# Substitutions in a minibinder against 8-oxo-dGTP diphosphatase

The target is 8-oxo-dGTP diphosphatase from Alphaproteobacteria.

Target sequence: MNIKSSLLLVVACVLVDQDNHVLLTERPQGKSLAGLWEFPGGKVEQGETPEASLVRELEEELGIFVQQNDLLPLTFASHGYETFHLLMPLYLCSHYKGVAQGREGQNLKWVFVGDLDKYPMPDADKPLVKILKNILL

Starting binder: DDEVEVDADGSLTIRVTVDGVTLTARIKPFPPNSIELRLSEKRPPLSIWAELVRRIFARALEYLERQ

Every structure and outcome here is computed, and none has been measured.

## Round 1: N33L

Binder N33 sits in a loop against target H79 and G80, hydrogen bonding to the G80 backbone. With leucine there, predicted affinity is essentially unchanged, and the starting design remains the parent. L33 gives up those contacts but bonds to H79 through its own backbone, which may make for an even trade.

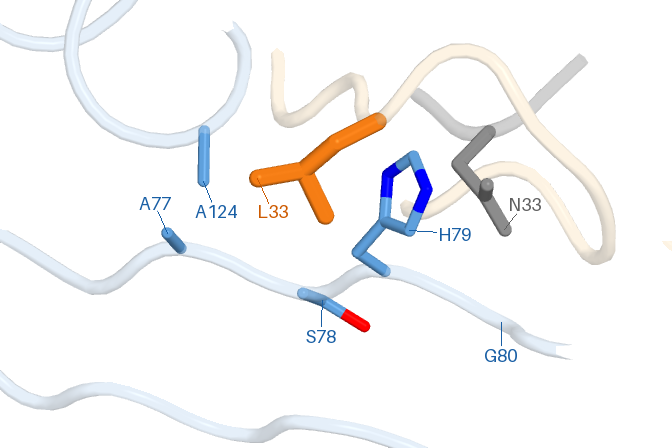
N33L near target S78, H79 and G80, with the old side chain gray, the new one orange and target residues blue. Dashes in these pictures mark polar contacts in a single prediction; only those that persist from model to model count as bonds in the text.

## Round 2: N33S, L46H, V53R

Serine replaces N33 beside target H79 and G80, while two binder helix residues also change: L46, which touches target L72, and V53, which lies across P73, L74 and T75. The combination is strongly disfavored by the calculation. No reliable pose emerges, so there are no new contacts to read. A long, charged arginine probably fits poorly in the valine's place, though any of the three substitutions could be responsible.

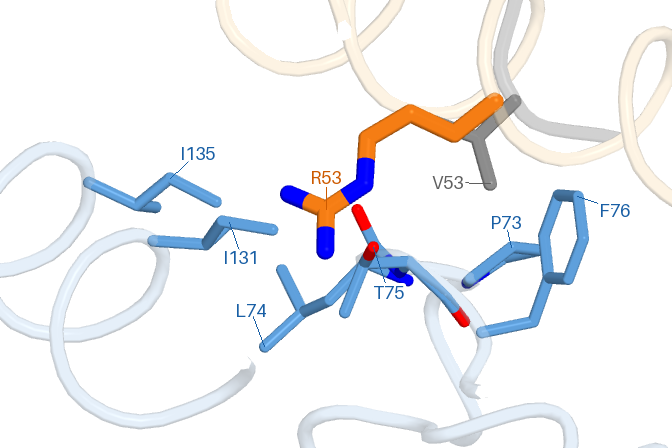
V53R, laid onto the parent's pose, near target P73, L74, T75 and F76.

## Round 3: I27V, W49L, A50S

Binder I27, on the third strand, touches target F76. In the helix, W49 hydrogen bonds to the target L74 backbone and leans on I135, while A50 meets target L72 and P73. Changing all three makes the modelled interface deteriorate sharply, and the binder can no longer be placed with confidence. W49L is a plausible suspect, since leucine has neither the indole NH nor the broad ring, but it is not tested alone.

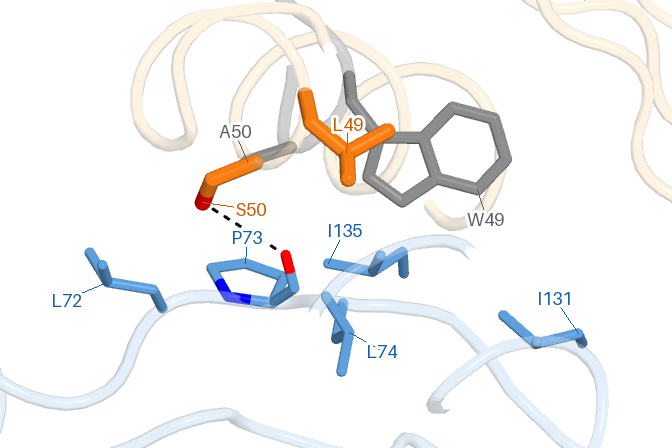
W49L and A50S near target L72, P73, L74 and I135.

## Round 4: L61I

L61, late in the binder helix, rests against target L87. Its isomer isoleucine is computed to be highly unfavorable. Without a trustworthy pose, contacts cannot explain so large an effect. Branching at the beta carbon may suit the helix less well, or disturb the fit against L87.

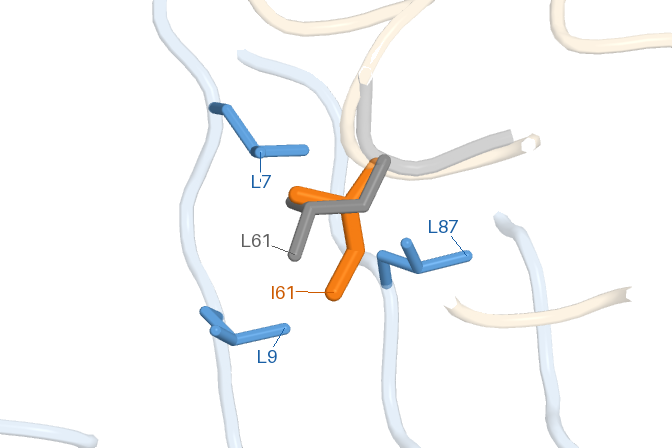
L61I near target L7, L9 and L87.

## Round 5: I35L

The opposite exchange is made at binder loop residue I35, which touches target F76. Predicted affinity increases, and this variant becomes the parent. L35 has the same partner, so the gain presumably comes from shape: with its branch farther from the backbone, leucine may settle more comfortably against the aromatic ring.

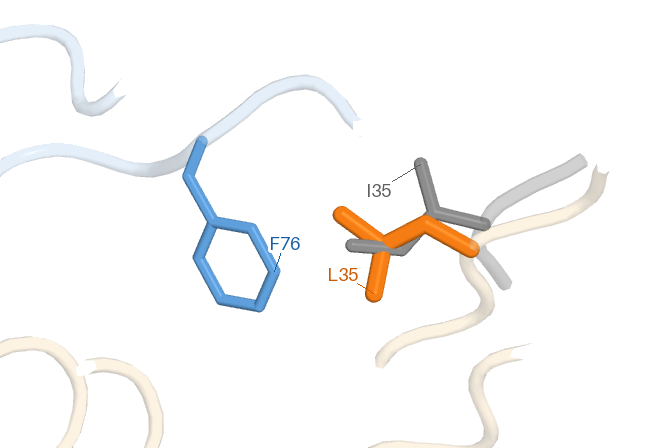
I35L beside target F76.

## Round 6: I27W, R54P, Q67D

Binder I27 contacts target F76, helix residue R54 lies against target P73, and the terminal Q67 only grazes target K4. The triple substitution is far inferior by the score. W27 now touches and hydrogen bonds to target S78, P54 still meets P73, and D67 has no lasting partner. Binder W49 adds contact with target L74, and binder L64 trades target L7 for H85. Proline within a helix removes a backbone hydrogen bond and is a likely liability, although the bulky tryptophan may also contribute.

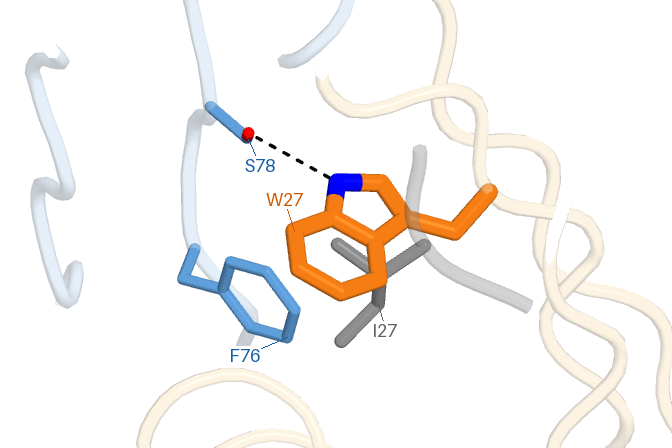
I27W near target F76 and S78.

## Round 7: L35I, R43V

Binder L35, on target F76, reverts to isoleucine. Valine replaces loop residue R43, which hydrogen bonds to the target N134 backbone and touches I135. Predicted affinity decreases steeply. I35 reaches F76 and S78, while V43 makes no sustained contact. The drop is larger than the gain in round 5, suggesting that losing the long hydrogen bond donor at 43 adds to the cost of the reversion.

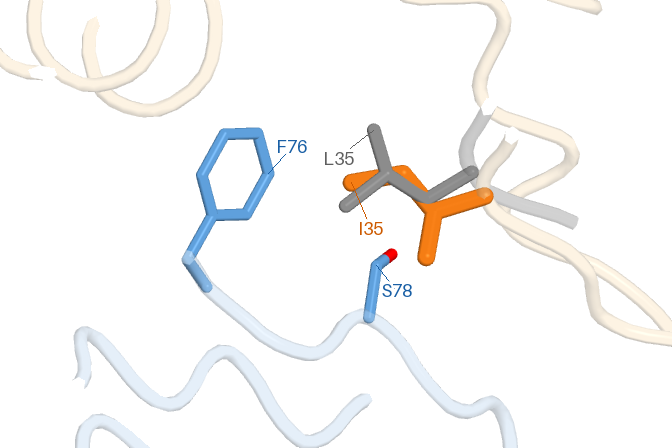
L35I near target F76 and S78.

## Round 8: F30P, L35Y

Both positions are in the binder loop, where F30 has no regular target partner and L35 lies on target F76. The pair is computed to be unfavorable. P30 stays out of contact, whereas Y35 spreads over target F76, A77 and S78 and hydrogen bonds to T75 and the F76 backbone. Meanwhile binder N33 loses its bond to target G80. Either the larger ring or the proline may displace the loop enough to outweigh the added contacts.

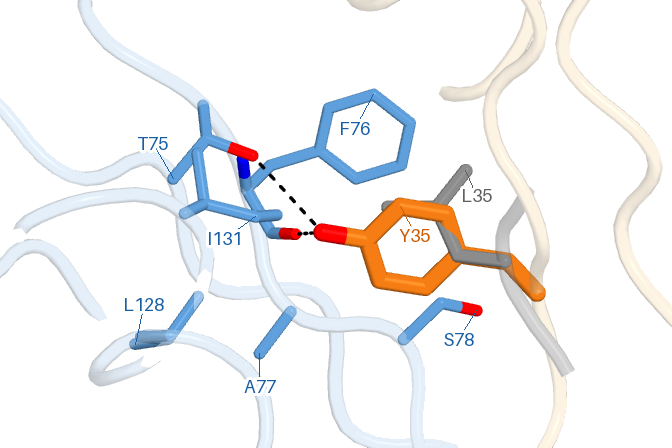
L35Y near target T75, F76, A77 and S78.

## Round 9: F30G, P32K

Neither F30 nor P32 in the binder loop makes a persistent contact with the target. With glycine and lysine in their places, the modelled interface improves, and both pass into the new parent.

G30 only brushes target G80, but K32 pairs with it backbone to backbone, and binder S34 does likewise with target S78. Binder N33 exchanges its packing on H79 and its G80 bond for a backbone bond to H79 and contact with target P127. Removing proline frees a backbone NH, and glycine permits more conformations, so together they probably let the loop align with the target strand.

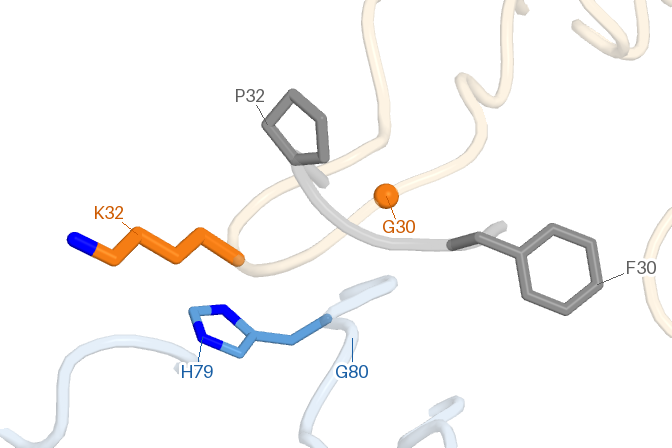
P32K and F30G near target H79 and G80, with the old binder laid onto the new pose.

## Round 10: D7N, I27V, K32P

Binder D7, on the first strand, has no consistent target contact; I27 touches target F76, and K32 makes the backbone bond to target G80. This set is disfavored by the calculation. N7 remains unengaged and V27 still reaches F76, but P32 merely skims H79 and G80, and binder N33 loses its backbone bond to H79. Restoring proline appears to undo part of the loop pairing, though its effect is not isolated.

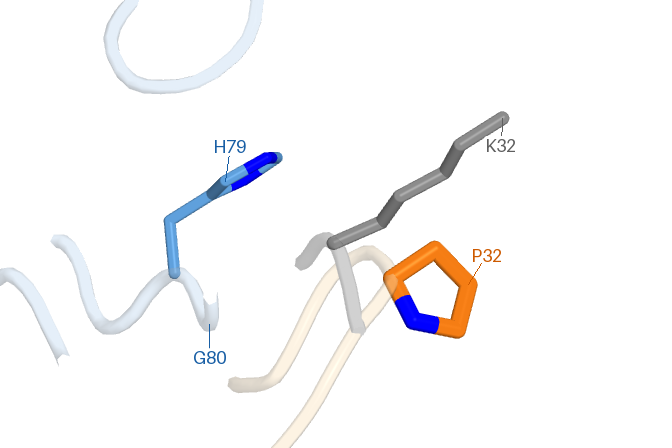
K32P near target H79 and G80.

## Round 11: D7N, P31E, A50S

D7N recurs at its noncontacting position, now with substitutions at binder P31, which just grazes target G80, and A50, which sits against target L72 and P73. The variant is superior by the score and takes over as parent.

N7 still has no partner. E31 takes over the backbone pairing with G80 from K32, binder G30 bonds through its backbone to target H85, and N33 adds a bond to target H79. S50 keeps L72 and hydrogen bonds to the P73 backbone. Binder L64 gains H85, while I27 and V53 lose target F76 and P73, respectively. Removing another proline may improve the loop's register, and the small hydroxyl may suit the P73 carbonyl, but the credit cannot be divided.

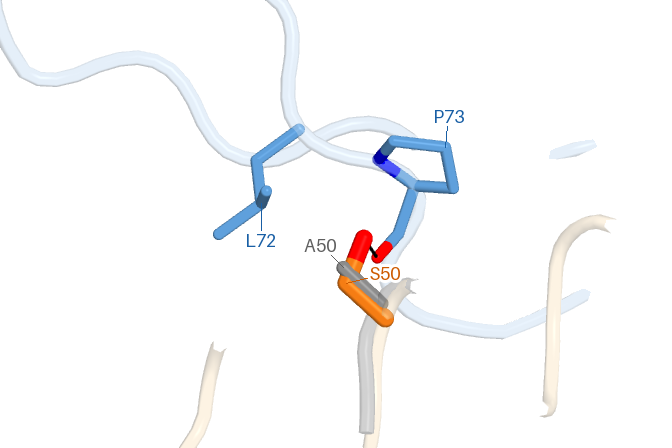
A50S near target L72 and P73.

## Round 12: R43K

Binder R43 donates a hydrogen bond to the backbone of target N134. Lysine is about equal by the score, so the parent keeps arginine. K43 makes the same bond, which suggests that either long, positively charged donor can serve here.

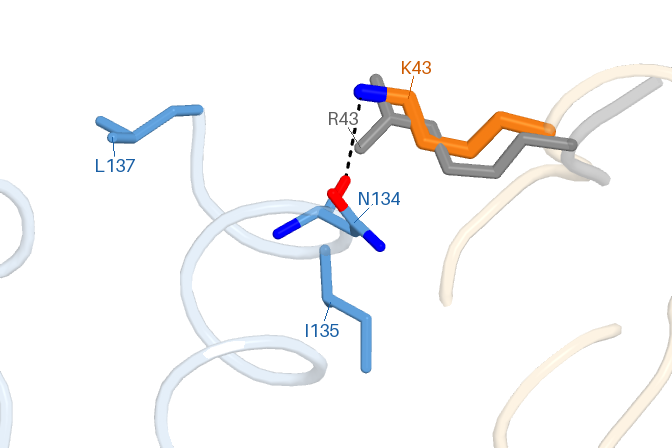
R43K near target N134, I135 and L137.

## Round 13: L35H

Histidine replaces binder L35 against target F76, with no other substitution. Predicted affinity decreases. H35 touches F76, A77 and S78 and bonds to the F76 backbone. Elsewhere binder I27, N33 and R43 gain contacts, while S50 loses target L72. As with tyrosine, a wider footprint does not bring a better result; the new bond may not repay the cost of taking a polar group out of water.

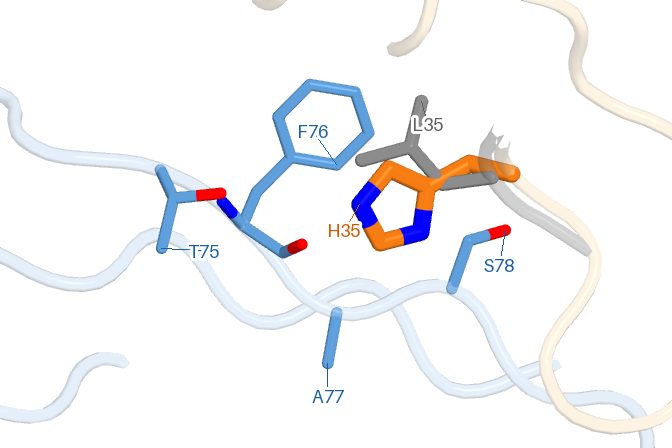
L35H near target T75, F76, A77 and S78.

## Round 14: N33H, L35R, R43I

In the parent, N33 bonds to target H79 and touches P127, L35 covers target F76, and R43 bonds to the target N134 backbone. With all three replaced, the modelled interface deteriorates. H33 keeps the backbone bond to H79 and lies against H79, D123 and P127, but lacks asparagine's additional bond. R35 stays on F76, bonding to its backbone and to T75, and I43 touches N134 without bonding. The lost bonds and a charge beside F76 are all plausible costs.

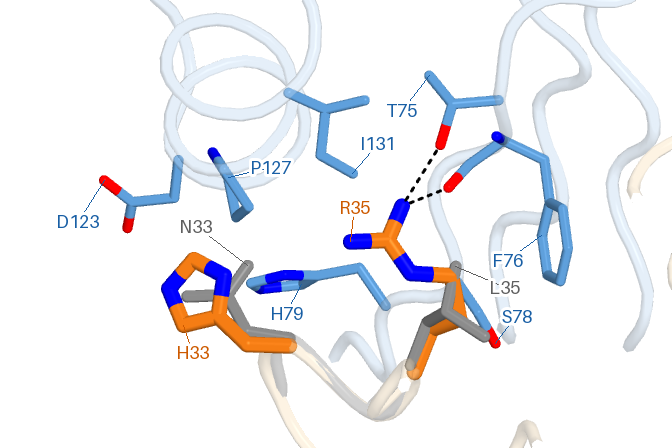
N33H and L35R near target T75, F76, H79, D123 and P127.

## Round 15: E31L, K32Y

Binder E31 pairs with the backbone of target G80, and K32 rests on target H79. The calculation disfavors the double substitution by a wide margin. Y32 retains H79, but L31 makes only glancing contact with target H79 through E82. Binder G30 and L64 both lose target H85, and N33 loses a bond to H79, although V53 and F57 regain target P73 and L9. Leucine could in principle make the same backbone bond, so the polar side chains may help by maintaining the loop's shape.

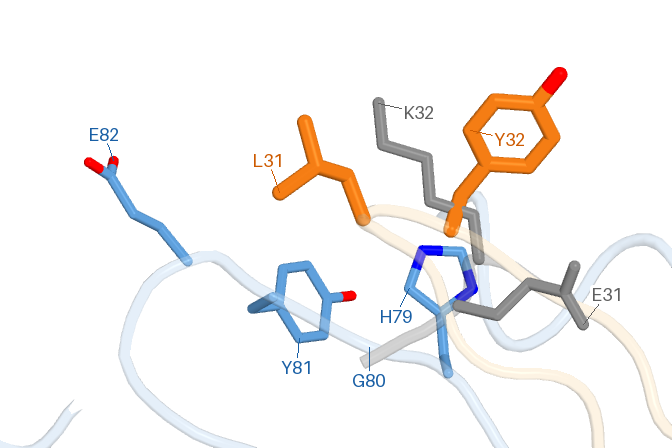
E31L and K32Y near target H79, G80, Y81 and E82, with the old binder laid onto the new pose.

## Round 16: K32P, S50Q

Binder K32 lies against target H79, while S50 touches target L72 and bonds to the P73 backbone. Proline and glutamine together are computed to be unfavorable. P32 still meets H79, and Q50 contacts L72 and P73 without the hydrogen bond. Binder L46 loses L72, and L64 loses target H85. Glutamine may be too long for this close approach of the helix, and proline may again constrain the loop.

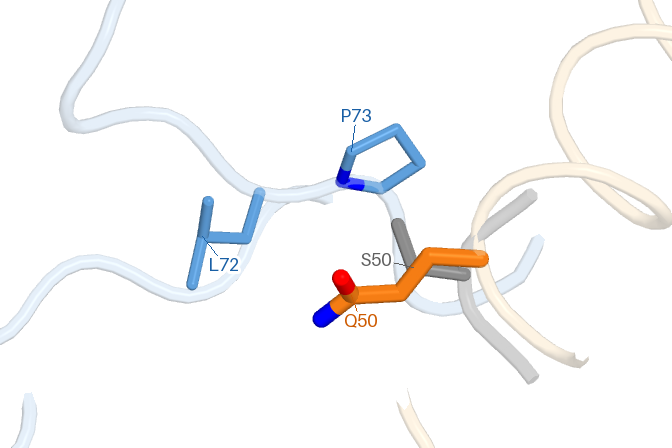
S50Q near target L72 and P73.

## Round 17: K32Y, L61H

These substitutions alter binder K32, next to target H79, and L61, next to target L87. The result is inferior by the score, and the parent stands. Y32 extends across target H79, Y81 and D123, and H61 keeps L87, but binder N33 trades a hydrogen bond to H79 for simple contact. Tyrosine may disturb its neighbor, as that bond also disappears in round 15, and histidine is probably a poorer match for nonpolar L87.

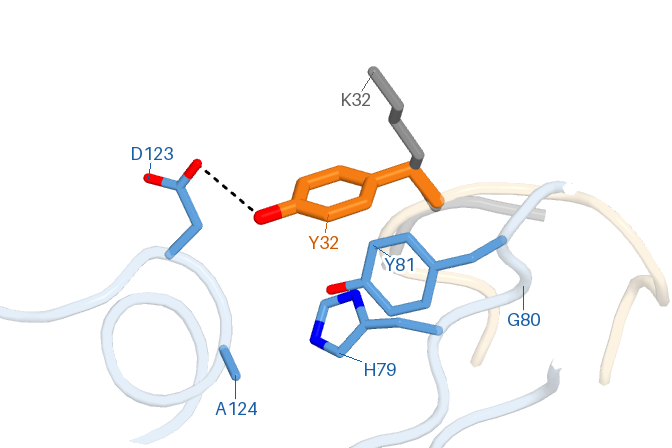
K32Y near target H79, Y81 and D123.

## The final design

The best design is the parent established in round 11, carrying D7N, F30G, P31E, P32K, I35L and A50S. It is far superior to the start by the score, and its interface is predicted with confidence.

Final binder: DDEVEVNADGSLTIRVTVDGVTLTARIKPGEKNSLELRLSEKRPPLSIWSELVRRIFARALEYLERQ

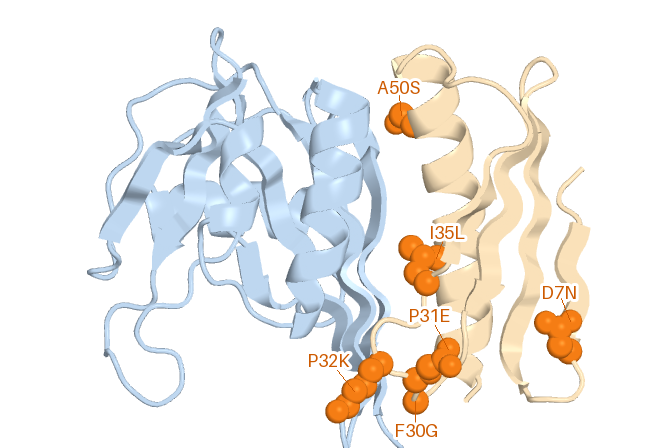
The final complex, with the target pale blue, the binder pale orange and side chains that differ from the start as orange spheres.

## What this target wants from a binder

The predictions favor a largely nonpolar helix face laid across the target's strands. Binder L46 covers target L72, V53 covers L74 and T75, and I56, F57 and A60 gather around F76. Binder F57, L61 and L64 meet target L87, while W49 both bonds to the L74 backbone and touches I135. Most of these roles are read from the model without individual tests, but leucine is strongly preferred to isoleucine at 61. Position 50 appears to suit a small residue, with serine able to bond to the target P73 backbone.

In the binder loop, the calculations favor a backbone at 30 to 34 that can hydrogen bond with target S78, H79, G80 and H85. The best version has glycine at 30 and polar residues in place of prolines at 31 and 32. Leucine is the best residue tried at 35, against target F76, and arginine or lysine at 43 reaches the target N134 backbone.

The predictions argue against isoleucine or bulky polar residues at 35, even when they add contacts. On the weaker evidence of combined substitutions, they also disfavor proline in the helix or at 32, tyrosine at 32, short nonpolar residues at 43, loss of the tryptophan at 49, and charged or large polar groups on the helix's nonpolar face.